A nanobody against an Asgard LexA DNA-binding domain protein

Let us begin with the surface that the nanobody covered: a patch of beta strands, bordered by helices and loops, on a LexA repressor DNA-binding domain-containing protein from the Asgard group. Every structure here came from a model, and every effect on binding was predicted from those structures rather than measured.

The target sequence was: MSTDLTDLQQRVLALVSKDSHRPSAITRVLVSRRFPCDQNQVNQALLELEKKGLVERFTAKTWVATSKGQSEVQGT

The starting nanobody was: QLQLVESGGGLVQAGGSLRLSCTASGSTYNMGWFRQGPGKEREFVAVILPDGNLTYYVDSVKGRFTISRDNAKNTLYLQMNSLKSEDTAVYYCAAKESGPLDQVYWGKGTRVTVSS

Structure prediction before any mutation:
Amino acid sequence: MSTDLTDLQQRVLALVSKDSHRPSAITRVLVSRRFPCDQNQVNQALLELEKKGLVERFTAKTWVATSKGQSEVQGT
Amino acid sequence: QLQLVESGGGLVQAGGSLRLSCTASGSTYNMGWFRQGPGKEREFVAVILPDGNLTYYVDSVKGRFTISRDNAKNTLYLQMNSLKSEDTAVYYCAAKESGPLDQVYWGKGTRVTVSS
């Protein structure tokens, strides 16, 4: 499937696959790890990952990785 | 319309345990627990995907709470162990209905109070 994830998309997917499920939390973790981004960029990454079937939105502010998304993280 | 009914809330001492249940009136896709503490927004607690193999938790409850589901009974559970006063909240069951409607439904909530 898509191995053409951007660096931001890969990092967002890894976090959603573990312990960060809100865009604001994901953004805060990435910035604290010195990966410069803002919440708008994180939201765009989530939408692209959703198009690829790797994540899905449960509510407006809550995202989870699909089984396919978990496989992508583990198989990179 | 999908109906969700929670039960199992109550008053419990810190360090104690409580088990919440939520029965759905029909087939569900993703199911989850959210909570709203005093003066706070409703927050994500845990989600379980349909096959039960994939679960996600907010960091503050990992290792203490366990989400599970029984698809034969259309029932969602939350086992809450090592409860803390910060867990005090109204807990809401939420579920996505599979199919063309792709909509999230909410229960009325069940109150959990953790006293020291």

Residues are numbered sequentially along each chain, without an antibody numbering scheme. Each step made substitutions in the best design so far, which I will call the reference.

We began with N30Y/V47Y/V104W. The binder's Asn30 hydrogen-bonded to target Glu56 and lay against target Phe58. Binder Val47 rested on the target's Phe58 and Val64, while binder Val104 only grazed Phe58. Scored against the reference, the variant was predicted to bind far worse. The model could not place it with confidence. Three large aromatic side chains may have overcrowded the area around Phe58, but none could be blamed individually.

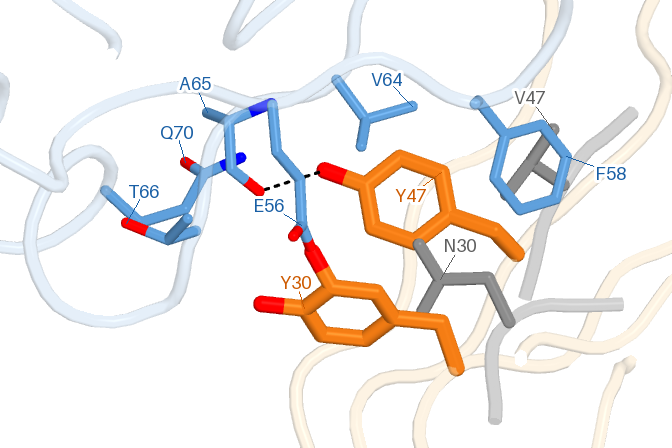
N30Y and V47Y near target Glu56, Phe58 and Val64, with old side chains gray, new ones orange and target residues blue. The close-ups each come from a single predicted structure, whose polar contacts are dashed; the text counts only contacts that most of the models share.

Next came Y56L. The binder's Tyr56 touched target Ser17, His21, Val64 and Ala65, and hydrogen-bonded to the target's Ala65 backbone and Gln70. This variant gave a large loss in predicted affinity. No reliable pose emerged, but leucine has neither a ring nor a hydroxyl, so it probably could not replace that combination of packing and hydrogen bonding.

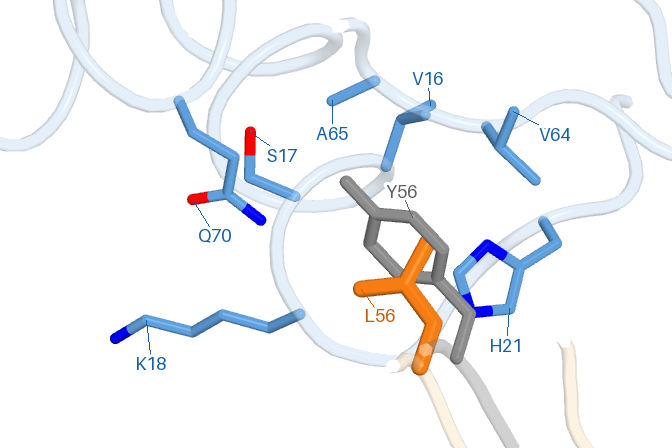
Y56L with target Ser17, His21, Val64, Ala65 and Gln70.

L54P replaced a binder leucine that leaned on target Thr66 and Gln70. For this variant, the predicted strength of binding shrank. Its position on the target was uncertain. Proline is shorter than leucine and restricts the backbone, and either property could have mattered.

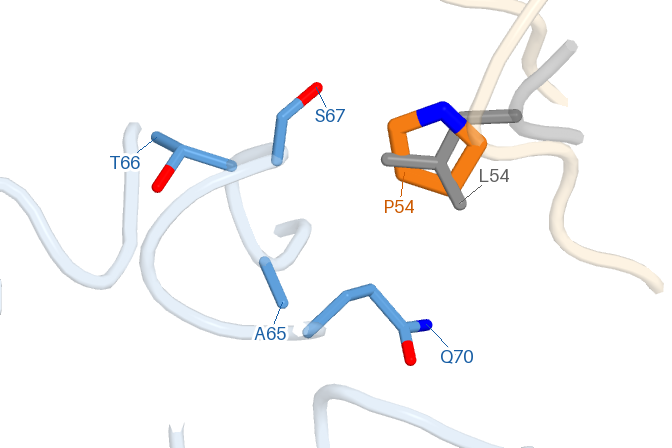
L54P beside target Thr66, Ser67 and Gln70.

N53G/E97I/G99R changed three binder residues that had no consistent contact with the target. Compared with the reference, its modelled binding was judged better. Gly53 and Ile97 still made no lasting contact, Arg99 brushed target Glu56, and binder Leu54 now also reached target Ser67. A more positive binder loop may have suited the acidic Glu56, or glycine may have let its neighbour settle, but this step could not separate those ideas. All three substitutions were carried forward.

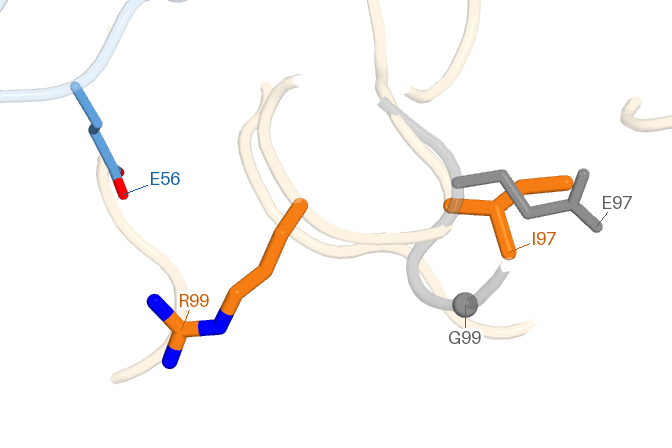
G99R and E97I with target Glu56, the old binder laid onto the new pose.

L54S was made on that new reference, where binder Leu54 touched target Thr66, Ser67 and Gln70. The result was a steep loss of predicted affinity. There was no trustworthy pose to inspect, though a small polar serine would plausibly leave bare the surface that leucine had covered.

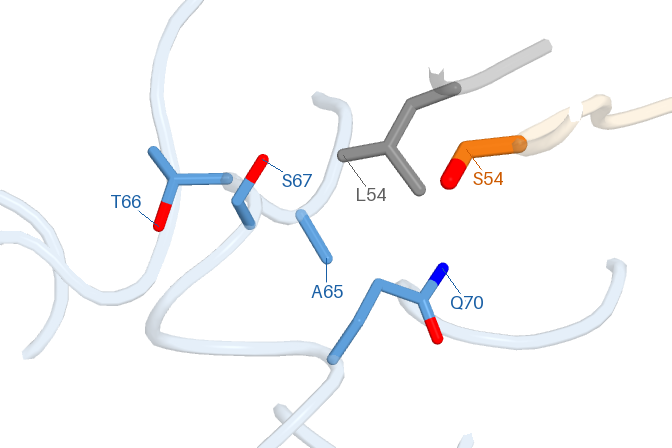
L54S beside target Thr66, Ser67 and Gln70.

N30S shortened the binder asparagine that hydrogen-bonded to target Glu56 and packed against target Phe58. Here the computed strength of binding grew, and the variant became the reference. Ser30 kept both interactions. Binder Lys96 gained a salt bridge to Glu56, and binder Phe34 and Trp106 picked up target Thr62 and Thr59, respectively. Meanwhile, binder Tyr29 lost its hydrogen bond and packing with Glu56, and binder Tyr56 left target Ser17. Serine perhaps did the same job in less space, letting its neighbours fit more closely.

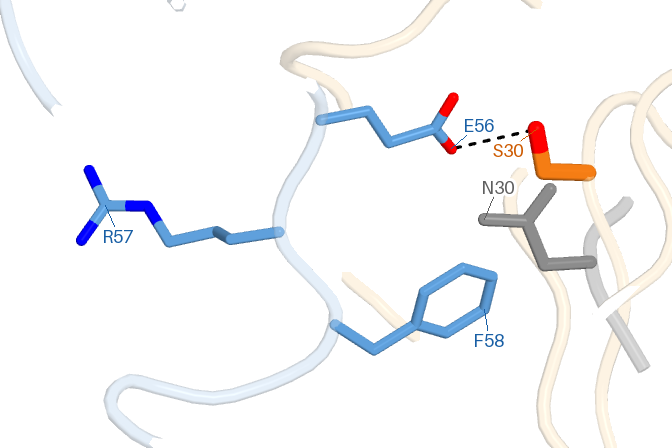
N30S with target Glu56, Arg57 and Phe58.

L54P was then tried in this background, where the binder's leucine rested on target Gln70. Against the reference, its predicted binding was judged far worse. Pro54 touched the target's Ser67 and Gln70, but binder Ser30 lost its hydrogen bond to target Glu56. Since local contact survived, the cost may have come from a constrained backbone shifting the wider fit.

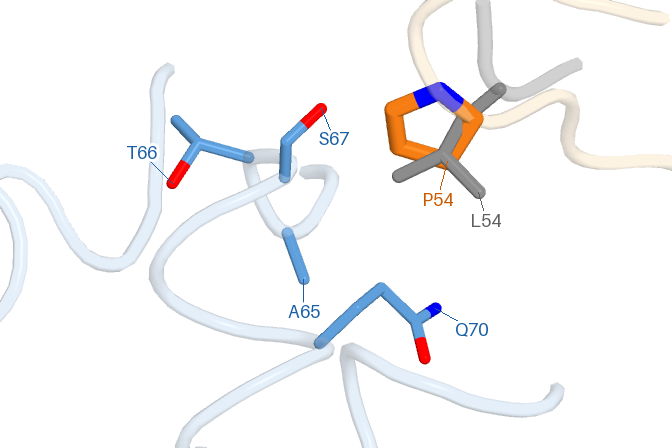
L54P with target Ala65, Thr66, Ser67 and Gln70.

S30W put tryptophan in place of the binder serine that bonded to target Glu56 and touched target Phe58. The variant showed a large drop in predicted affinity. Trp30 lay against both residues but made no hydrogen bond, and binder Val104 lost its packing with Phe58. A new salt bridge from binder Arg99 to Glu56 apparently could not compensate for so much bulk.

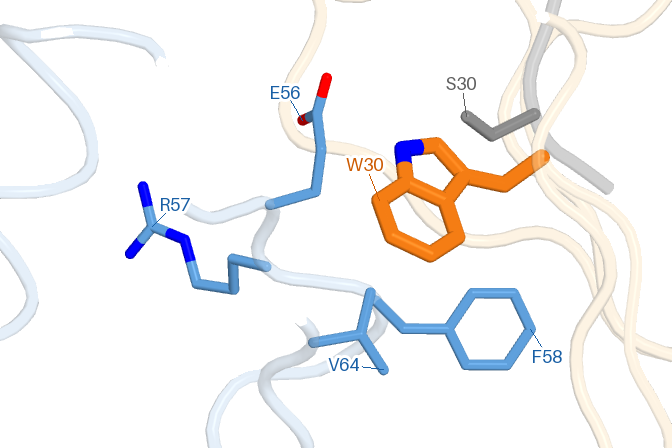
S30W among target Glu56, Arg57, Phe58 and Val64.

S30K exchanged the same serine, next to the target's acidic Glu56, for a positive residue. The expected strength of binding shrank sharply. Lys30 formed a salt bridge with Glu56, hydrogen-bonded to the backbone of target Arg57 and still touched target Phe58. However, binder Lys96 lost its own bridge to Glu56, and binder Leu49 and Trp106 came away from target Thr66 and Thr59. The long lysine seemed to make its attractive contacts at the expense of existing ones.

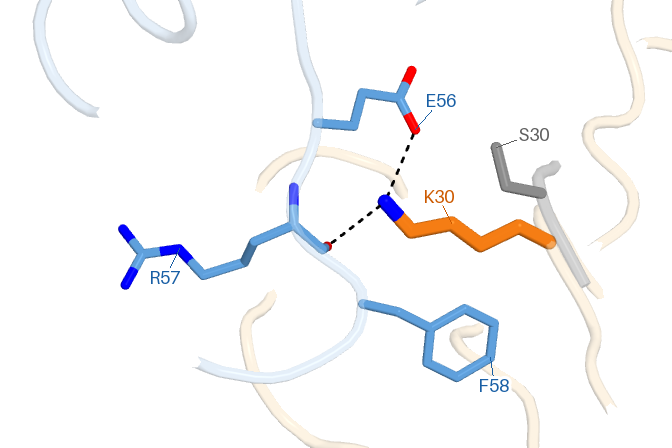
S30K with target Glu56, Arg57 and Phe58.

The next step was Y56Q/A94V/P100R. Binder Tyr56 packed on target His21, Val64 and Ala65, with hydrogen bonds to the Ala65 backbone and Gln70. Binder Ala94 touched target Phe58, and binder Pro100 touched target Glu56. Set against the reference, the variant was predicted to bind much worse. Gln56 kept the backbone bond but lost His21 and Gln70, Val94 stayed on Phe58, and Arg100 found no stable partner. Binder Ser30 also lost its contacts. Any of the three substitutions could have contributed.

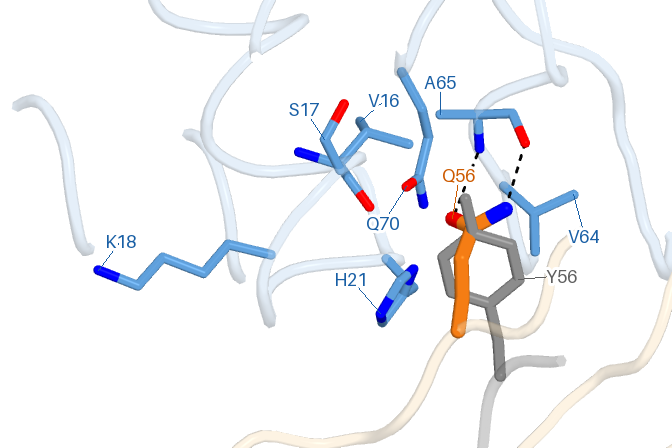
Y56Q with target His21, Val64, Ala65 and Gln70.

Y56H changed only that binder tyrosine, which spanned the target from His21 to Gln70. It brought a large loss in computed affinity. His56 preserved the packing on target His21, Val64 and Ala65, and even the backbone hydrogen bond, but not the bond to Gln70. Binder Lys62 also lost a salt bridge to target Asp19. A ring alone seemed insufficient, which suggested that the reach of tyrosine's hydroxyl mattered.

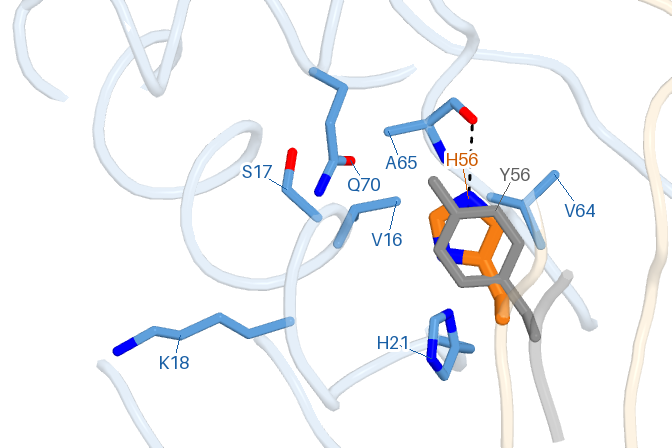
Y56H with target His21, Val64, Ala65 and Gln70.

We then returned to L54S, now with the binder's leucine lying against target Gln70 alone. The modelled strength of binding fell a long way. Ser54 merely skimmed target Ser67, and the salt bridges from binder Glu41 to target Lys61 and from binder Lys96 to target Glu56 disappeared. Leucine's packing may therefore have steadied distant parts of the interface.

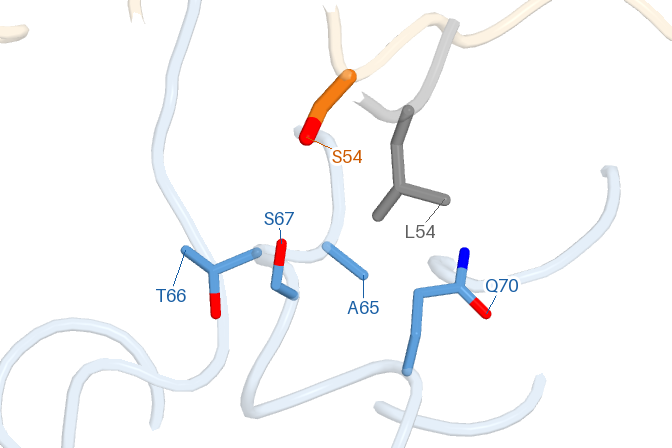
L54S with target Ala65, Thr66, Ser67 and Gln70.

L49N replaced another binder leucine, this one resting on target Thr66. When scored against the reference, its predicted binding was far worse. Asn49 made only glancing contact with target Glu56, Val64, Ala65 and Ser67, and the salt bridges from binder Glu41 and Lys96 were again lost. Asparagine is similar in size but polar, and it probably gave up hydrophobic packing without earning a hydrogen bond in return.

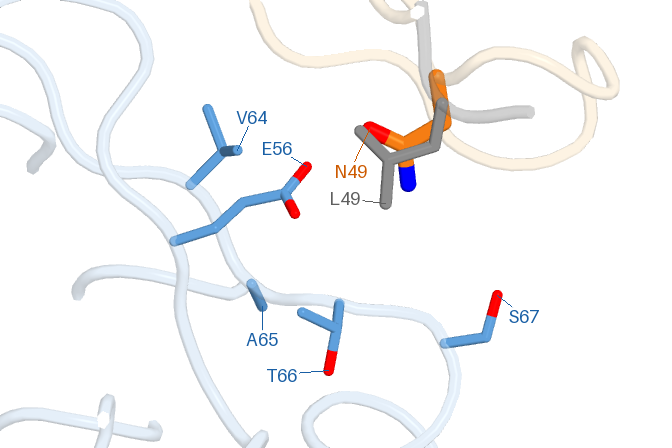
L49N among target Glu56, Val64, Ala65, Thr66 and Ser67.

S30D/D51E/P100D placed acidic residues at three binder positions. Ser30 had bonded to target Glu56 and touched target Phe58, Asp51 had no regular partner, and Pro100 lay on Glu56. This variant produced a heavy loss of predicted affinity. Asp30 stayed on Phe58 but put a negative charge close to Glu56, Glu51 reached target Ser67, and Asp100 made no sustained contact. Binder Lys96 lost its bridge to Glu56 too. Charge repulsion was a likely contributor, although no substitution was tested alone.

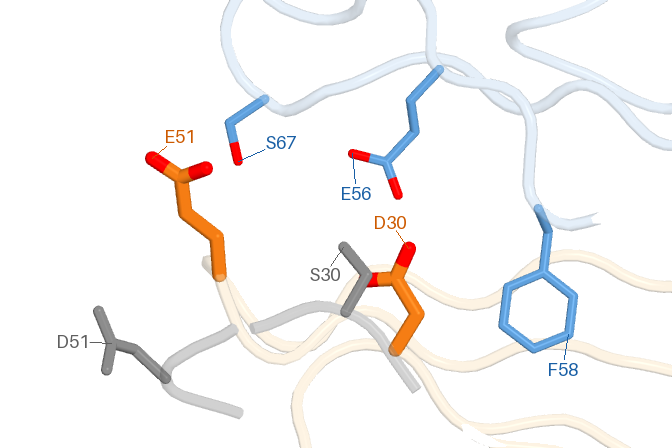
S30D and D51E with target Glu56, Phe58 and Ser67.

Y29F/V47L/L54Y followed. Binder Tyr29 grazed target Glu56, binder Val47 sat on target Phe58 and Val64, and binder Leu54 met target Gln70. For this variant, the expected strength of binding shrank greatly. Each new residue kept those partners, and Tyr54 added target Ser67, but binder Phe34 and Trp106 lost target Thr62 and Thr59. The larger side chains may have propped the surfaces apart, though their separate effects were unknown.

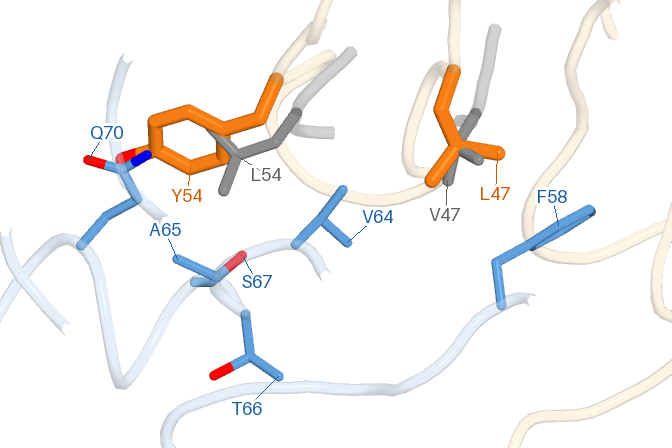
L54Y and V47L with target Phe58, Val64, Ser67 and Gln70.

I97E restored the starting glutamate at a binder position where isoleucine had no persistent target contact. Compared with the reference, its computed binding was judged better, and the substitution was kept. Glu97 had no persistent contact either, so the contacts did not explain the result. It did suggest that the earlier triple substitution owed its predicted gain to N53G, G99R or both.

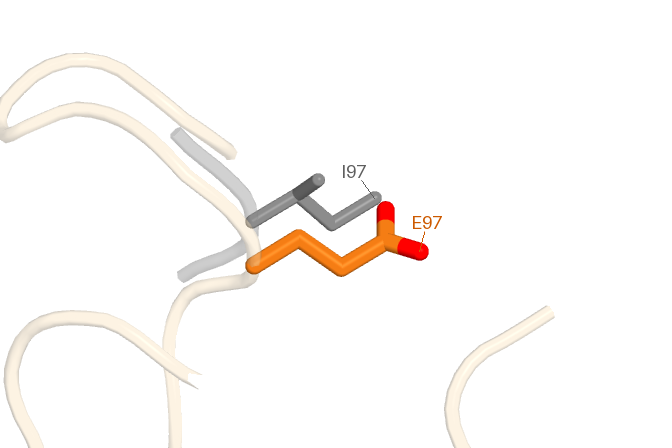
I97E on the binder, with no target residue near enough to be drawn.

V47F enlarged the binder valine that sat against target Phe58 and Val64. The variant gave a large loss in predicted affinity. Phe47 touched the same residues, while binder Phe34 gained contact with target Thr59 and binder Lys96 with Phe58. Those contacts offered no clear explanation. Crowding was plausible, since both earlier variants with a larger residue here had also fared badly, albeit alongside other substitutions.

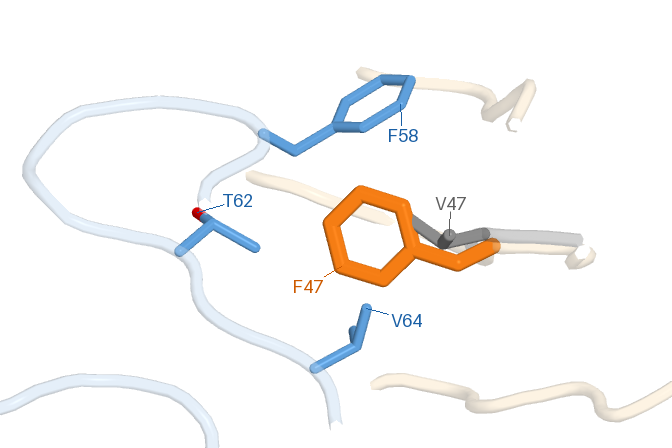
V47F with target Phe58, Thr62 and Val64.

The best design overall was therefore the reference left by I97E. It differed from the start by N30S/N53G/G99R, was predicted to bind far better, and had a confidently modelled interface.

Its sequence was: QLQLVESGGGLVQAGGSLRLSCTASGSTYSMGWFRQGPGKEREFVAVILPDGGLTYYVDSVKGRFTISRDNAKNTLYLQMNSLKSEDTAVYYCAAKESRPLDQVYWGKGTRVTVSS

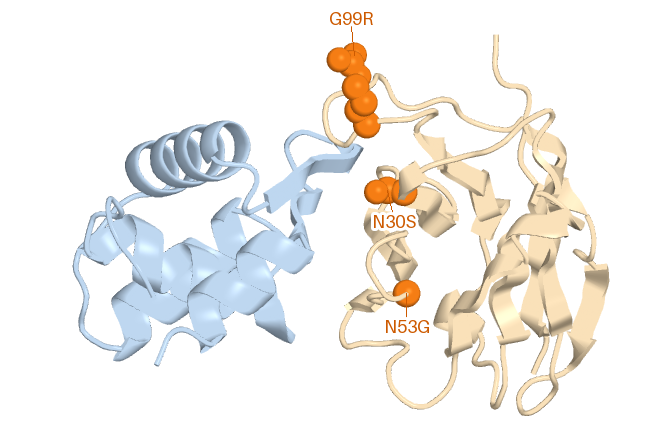
The whole final complex, with the target pale blue, the binder pale orange and side chains that differ from the start as orange spheres.

So what did this target want from a binder? The predictions favored a close hydrophobic fit around target Phe58, supplied by binder Phe34, Val47, Ala94 and Val104. Beside it, they favored a small, neutral hydrogen-bonding residue at binder position 30, with serine the best of those tried, sharing target Glu56 with the positive binder Lys96. They favored tyrosine at binder position 56, able to pack on target His21 and Val64 while bonding to the Ala65 backbone and Gln70, and leucines at binder positions 49 and 54 against target Thr66 and Gln70. Salt bridges from binder Glu41 and Lys62 to target Lys61 and Asp19 accompanied this arrangement, though neither binder position was varied.

The predictions argued against bulk or charge at binder position 30, a large ring at 47, a polar replacement for either leucine, proline at 54, and a shorter side chain at 56. Above all, they favored side chains that preserved the fit of their neighbours, since an added contact often came with losses elsewhere.